# Designing a nanobody against a putative transcriptional regulator

The target is a putative transcriptional regulator.

Target sequence: MQADKWFSNLKRIRKDAHLTQEELAKCVGVRRETISQLEAGKGNPSLLTVLKIAEFLETPVDELFKLAD

Starting nanobody: QVQLQESGGGLVQAGGSLRLSCTTSGFIASNSWTSWFRQAPGEEREFVGEILADFGITRYADSVKGRFTISRDNAKNTFYLQMNSLKTEDTAVYYCARSRSFRSTGGVVSSYGPWGQGTQVTVSS

In silico complex, binder last:
């Protein structure tokens, strides 16, 4: 299996907004498991999902998620 | 400008119920919190609970969980605090407030404003 290709800041940013995984999932229209996987640097979310998270949290995508090198 | 006005306070016996209203004017962003605080004589303002406007996500202080409920009317300009099983320690002036930004939550008083004028709730034994 391949290693994780990117790092996630989503957990920190979500917690700074005082939201649970379930609450954020509700606000952006996904399952909680989708948020959990994204926070672990896993999953393959649609571009629409990523844009909704960024818009809701008022946070640029490149602050939420960073490519690993 | 957003304005907030509380109403519905009064005198009630312990074990009773009371519903407070917070009427708002102006636009309310979908990711904005509207919160209830209270201040007993000689005490600091204390967080009671809050609701995230368009999503109905609610949070409550431990002291009121299971007894108090926050909701919003169908016209989306009035927020309610339903207080059940009232205790004498619930006696306070109750304030509604809006968060200053999306990230301004968690009950820190300085993160909220504008504020309403407050409504007195008195619970007698």
């Amino acid at each position: 299996m391949q290693a994780d290709k990117w790092f996630s800041n989503l957990k920190r940013i979500r917690k700074d907004a005082h939201l649970t995984q379930e609450e954020l999932a509700k606000c952006v229209g996904v399952r909680r498991e989708t948020i959990s996987q994204l926070e672990a640097g896993k999953g393959n979310p649609s571009l629409l999902t990523v844009l909704k998270i960024a818009e809701f949290l008022e946070t640029p995508v490149d602050e939420l998620f960073k490519l690993a090198d | 400008q957003v304005q907030l006005q509380e109403s519905g306070g009064g005198l009630v016996q312990a074990g009773g119920s009371l519903r407070l209203s917070c009427t708002t004017s102006g636009f309310i962003a979908s990711n904005s919190w509207t919160s209830w605080f209270r201040q007993a004589p000689g005490e600091e303002r204390e967080f009671v609970g809050e609701i995230l406007a368009d999503f109905g996500i609610t949070r409550y202080a431990d002291s009121v969980k299971g007894r108090f409920t926050i909701s919003r009317d169908n016209a989306k300009n009035t927020f309610y605090l339903q207080m059940n099983s009232l205790k004498t320690e619930d006696t306070a002036v109750y304030y509604c407030a809006r968060s200053r930004s999306f990230r301004s939550t968690g009950g820190v008083v300085s993160s909220y404003g504008p504020w309403g004028q407050g409504t007195q709730v008195t619970v007698s034994s």

Nothing here is measured in a lab: the structures and the effect of each swap are computed predictions.

## CDR3 at target H18

Trial 1 makes the swap G106P in the binder's CDR3, with residues numbered sequentially along each chain. After G106P, the binder is predicted to gain affinity over the starting design. The start has no reliably modelled pose, whereas the variant settles with P106 against target H18. Glycine is flexible and proline restricts the backbone, so the swap may steady the loop while giving the histidine a ring to rest on. This variant becomes the current lead.

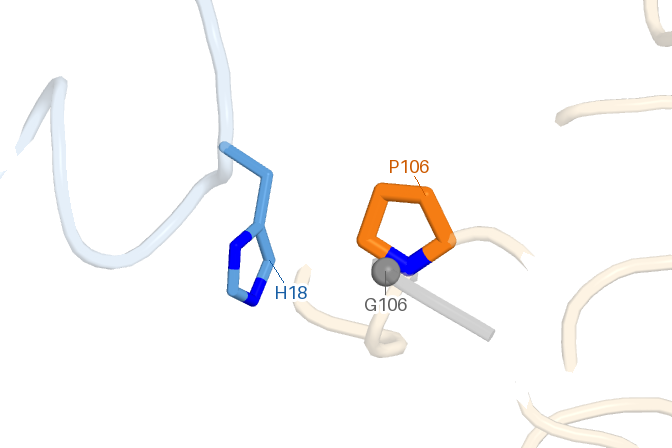
G106P beside target H18, with the old residue in gray, the new one in orange and the target in blue. The close-ups each come from a single predicted structure, whose polar contacts are dashed; the description keeps to bonds found in a majority of the models.

## CDR2 and the target helices

In trial 2, D54S appears neutral for predicted binding, and the current lead stays. Neither aspartate nor serine makes a lasting contact with the target, which may be why removing the charge matters so little.

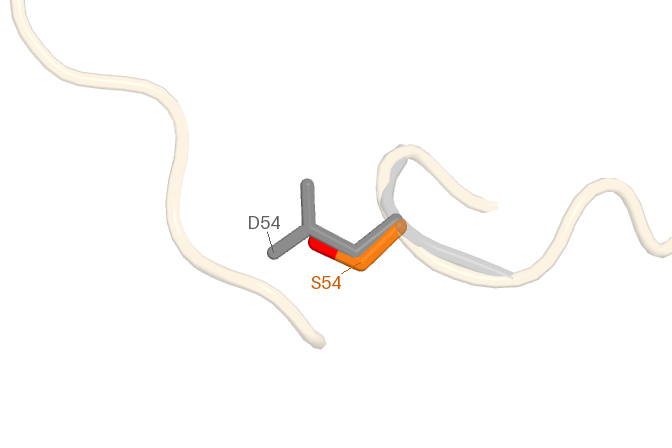
D54S in CDR2, with no target residue near enough to draw.

Trial 3 tests I57Q, and the expected effect on affinity is strongly detrimental. Binder I57 lies against target E23 and K26, but with glutamine the binder can no longer be placed with confidence. Although both target residues are charged, their side chains have hydrocarbon stems, which probably suit isoleucine better than a polar amide. I57 is kept.

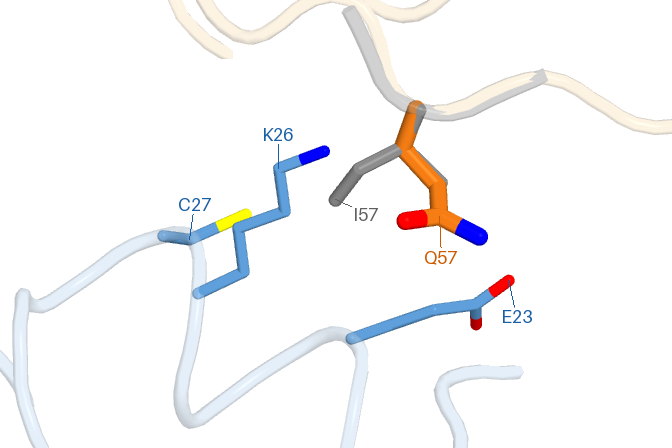
I57Q, laid onto the earlier design's pose, with target E23, K26 and C27.

Trial 4 is L52V, which by the model's reckoning gives a weaker binder than the current lead. Binder L52 touches the ring of target F56, and the valine variant has no dependable pose. Valine is also hydrophobic, but it is shorter and may not reach the ring. L52 stays.

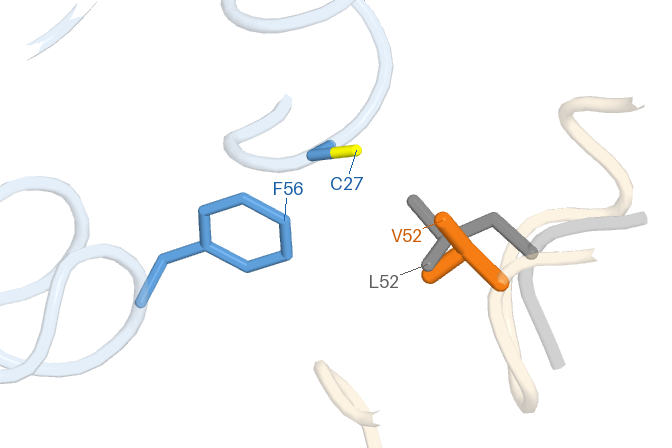
L52V with target C27 and F56.

For F55L, in trial 5, the model reports severely impaired binding. Binder F55 nestles against target C27 and F56, while leucine leaves the pose uncertain. Hydrophobicity alone seems insufficient here, and the broad, flat face of a ring may be what this patch needs. The swap is dropped.

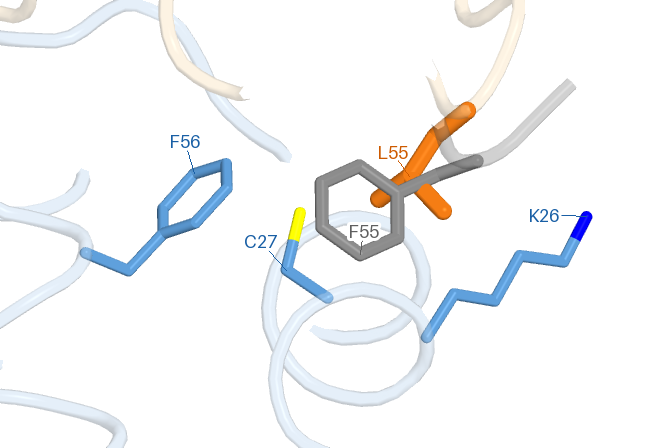
F55L with target K26, C27 and F56.

## CDR3 and CDR2 around target F56

Trial 6 sets F102V against the current lead, and the prediction comes out better. In CDR3, F102 rests on target A17, L57 and E58, whereas the smaller valine sits against target F56 and L57.

The surrounding contacts shift too. Binder S101 gains a hydrogen bond to target E58. Binder R103 meets target I13 and approaches the like charge of target R12, giving up its hydrogen bonds with target H18 and L57. Binder R59 loses a salt bridge to target E23. A compact side chain may let the loop seat more comfortably, though no single contact can take the credit. F102V joins G106P in the current lead.

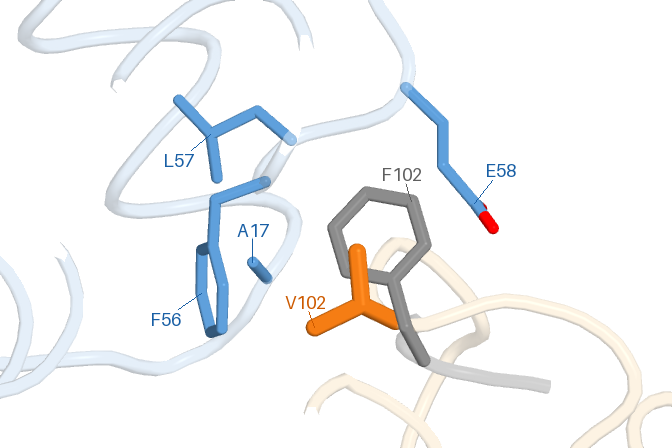
F102V with target A17, F56, L57 and E58.

Trial 7 returns to CDR2. After F55V, the binder is expected to lose affinity relative to the current lead. Valine preserves the backbone hydrogen bond to target K26 and the contact with target C27, but no longer reaches target F56. The missing contact between aromatic rings is a plausible cause, and F55 is retained.

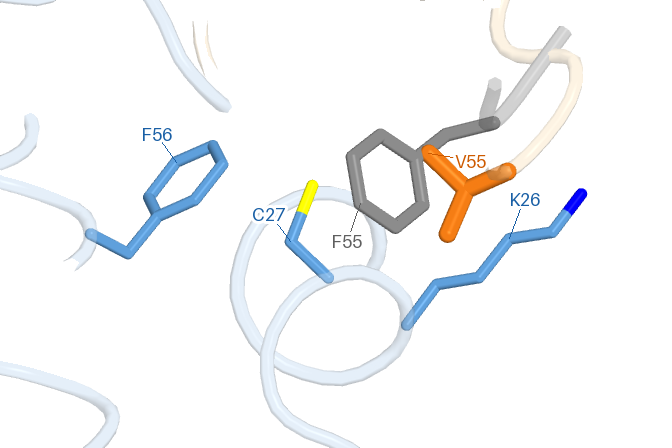
F55V with target K26, C27 and F56.

In trial 8, S104G appears to boost predicted binding. Binder S104, in CDR3, has no persistent target contact, and glycine only grazes target D16 and H18, so the contacts do not explain the gain. Glycine may allow a backbone turn that is less comfortable for serine. The current lead is now F102V/S104G/G106P.

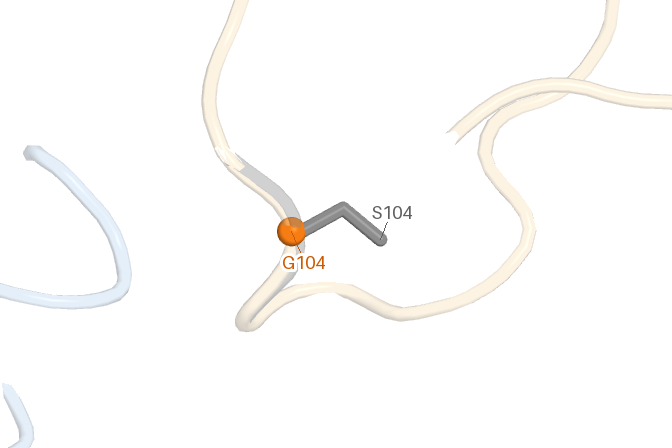
S104G in CDR3, with no target residue near enough to draw.

Trial 9 tests V102H, and the computed effect on affinity is strongly detrimental. In the current lead, V102 fits against target F56, L57 and E58. Histidine loses target F56, keeps the other contacts, and adds hydrogen bonds to target E58 and the backbone of target L57.

Elsewhere, binder R59 regains its salt bridge to target E23, binder S101 loses its bond to target E58, and binder R103 leaves target R12 and I13. This partly restores the arrangement seen with F102, suggesting that a ring here seats the loop less well. The added polar bonds apparently do not compensate, and V102 stays.

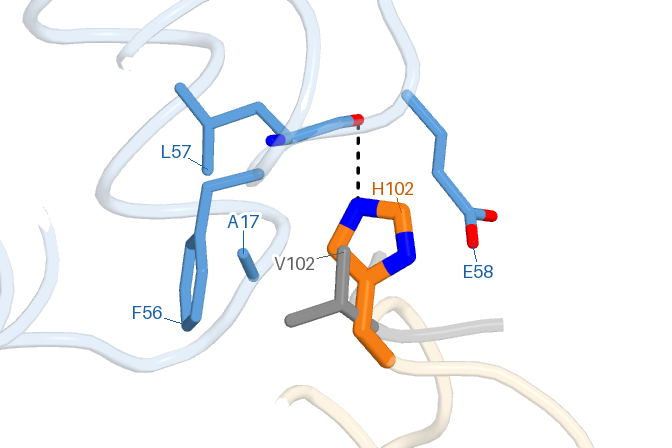
V102H with target A17, F56, L57 and E58.

Trial 10 repeats F55V, now with S104G present, and the model again reckons it a weaker binder than the current lead. Valine keeps the backbone bond to target K26 and leans on target K26 and C27, while binder R59 gains contact with target H18. Position 55 again loses target F56, which supports the earlier inference. The swap is set aside.

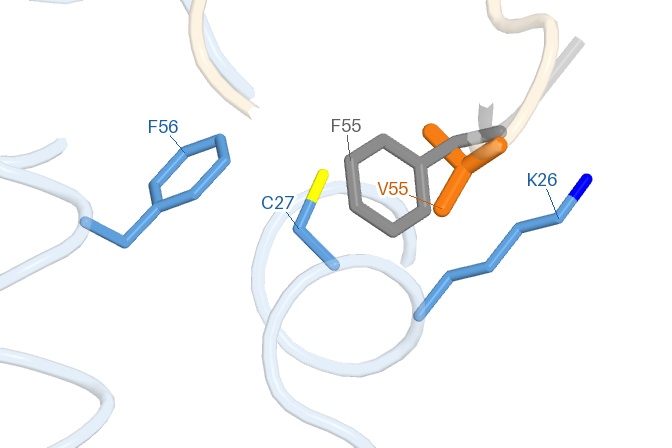
F55V in the design carrying S104G, with target K26, C27 and F56.

For V102I, in trial 11, the model reports improved binding. Isoleucine touches target F56, L57 and E58 just as valine does, and binder R103 loses contact with target I13. With the same partners at position 102, the gain may come from a snugger fit: isoleucine keeps valine's branched shape and adds a carbon, without the bulk of a ring. The current lead becomes F102I/S104G/G106P.

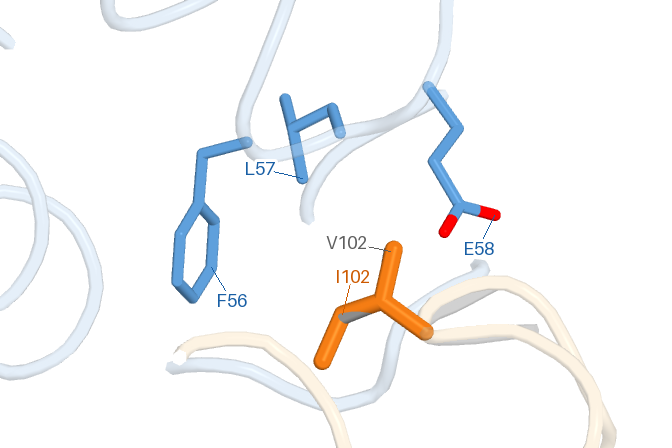
V102I with target F56, L57 and E58.

## The target loop at H18

Trial 12 compares P106E with the current lead, and the prediction is worse. Glutamate still touches target H18, and binder R103 even gains contact with target I13 and a salt bridge to target D16. The contacts therefore do not account for the loss. Proline outranks both glycine and glutamate here, which fits a role in shaping the backbone, and it is kept.

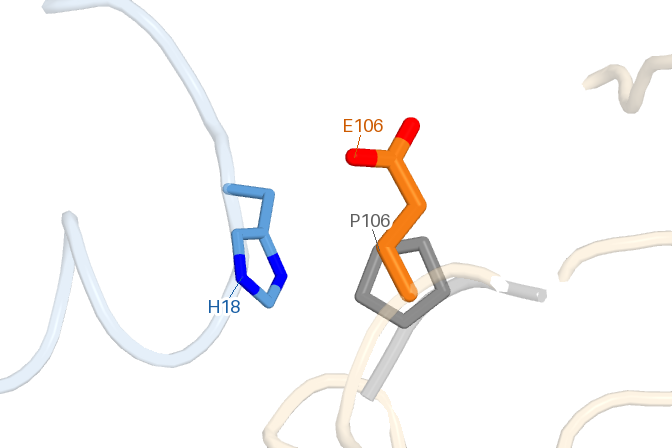
P106E with target H18.

After R59G, in trial 13, the binder is predicted to lose affinity. This CDR2 arginine lies along target H18 and hydrogen bonds to its backbone, while glycine holds no stable contact. Binder W33 picks up contacts with target H18 and L19 and a hydrogen bond to the backbone of target A17, but these apparently cannot replace the arginine's hold. R59 stays.

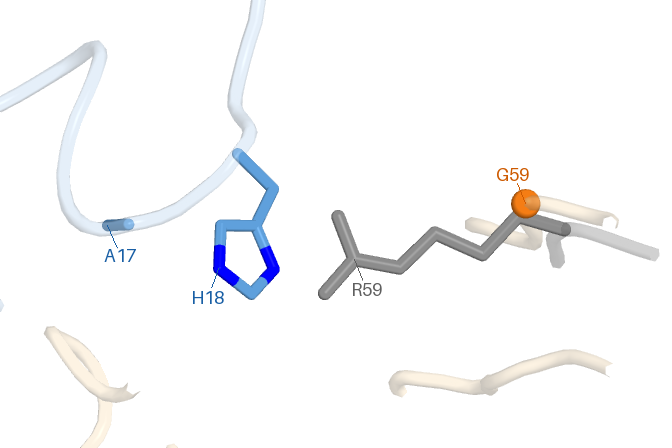
R59G with target A17 and H18.

## Around target C27, F56 and E58

In trial 14, F55Y appears to leave modelled binding about the same. Tyrosine retains the backbone bond to target K26 and the packing against target C27 and F56, and adds a hydrogen bond to the backbone of target C27. Alongside the leucine and valine results, this points to the aromatic ring as the important feature. The new bond may only repay the cost of taking a hydroxyl out of water. The current lead keeps F55.

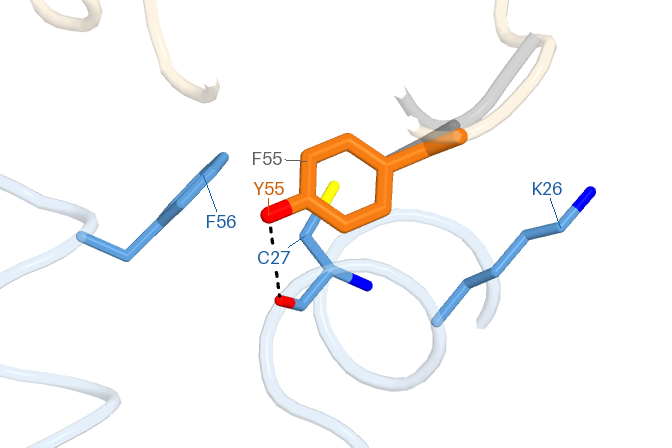
F55Y with target K26, C27 and F56.

Trial 15 tests S101R, with essentially no effect on affinity expected. Binder S101 hydrogen bonds to target E58, which arginine merely brushes despite its opposite charge. Meanwhile, binder R103 trades contact with target L57 for contact with target I13 and a salt bridge to target D16. Gains and losses may cancel, and the current lead is unchanged.

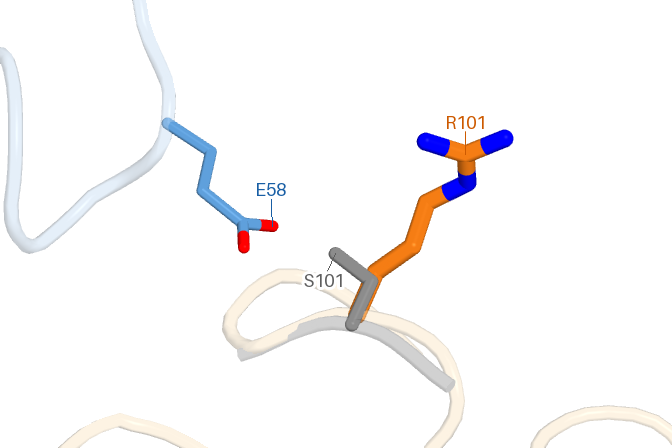
S101R with target E58.

Trial 16 is N31Y, which by the model's reckoning binds far more weakly than the current lead. In CDR1, N31 rests on target F56 and hydrogen bonds to that residue's backbone and to target E58. Tyrosine lies against target E55 and F56 but makes neither bond. Binder F55 also loses target F56, although binder L52 gains contact with it and binder I102 gains a backbone hydrogen bond to target E58. The large ring probably both removes a polar anchor and disturbs the neighboring fit. N31 is kept.

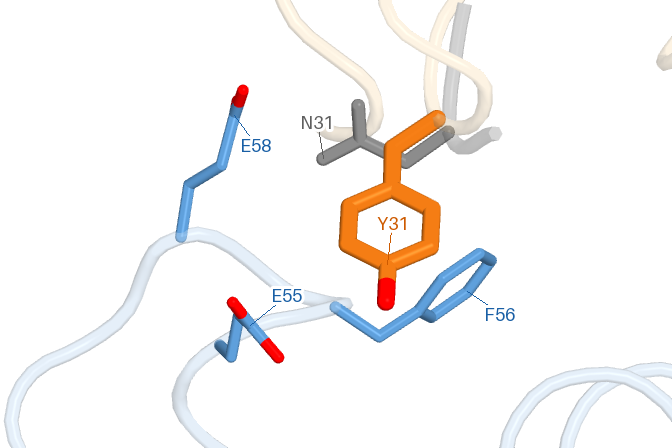
N31Y with target E55, F56 and E58.

## The whole interface

The best design overall is F102I/S104G/G106P. It has a confidently modelled interface and is predicted to bind far better than the start.

Final nanobody: QVQLQESGGGLVQAGGSLRLSCTTSGFIASNSWTSWFRQAPGEEREFVGEILADFGITRYADSVKGRFTISRDNAKNTFYLQMNSLKTEDTAVYYCARSRSIRGTPGVVSSYGPWGQGTQVTVSS

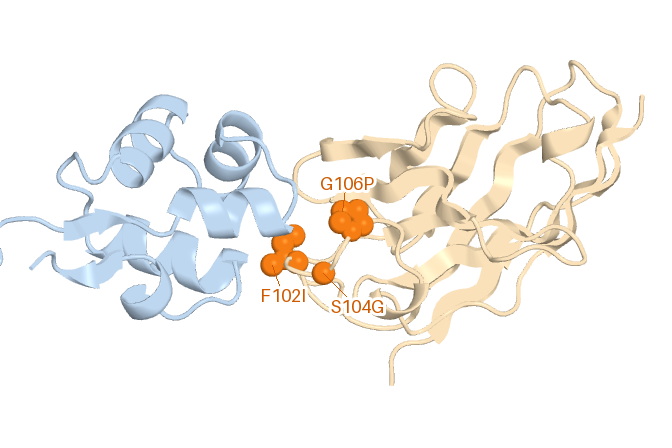
The final complex, with the target in pale blue, the binder in pale orange and the side chains that differ from the start as orange spheres.

The predictions favor a binder that gathers around target F56, L57 and E58. At binder position 102 they prefer a branched aliphatic side chain, isoleucine ahead of valine. Position 55 does best with an aromatic ring, either phenylalanine or tyrosine, spanning target C27 and F56. Position 31 favors the small, hydrogen-bonding asparagine. Binder R103 also touches target L57, hydrogen bonds to target T59 and forms a salt bridge with target E63, though it lies near the like charge of target R12 and no swap tests its value.

Around target H18, the predictions favor the binder's long, polar R59 and rigid P106, with glycine at 104. In CDR2 they also favor the hydrophobic I57 against target E23, and leucine over valine at 52. Binder positions 54 and 101 tolerate the swaps tried.

The changes to avoid in the binder, by these predictions, are rings at 31 or 102, aliphatic replacements at 55, a polar amide at 57, removal of the side chain at 59 and loss of proline at 106. An added hydrogen bond or salt bridge is not enough reason to keep a swap, since the predictions here seem to depend more on how well the side chain fits.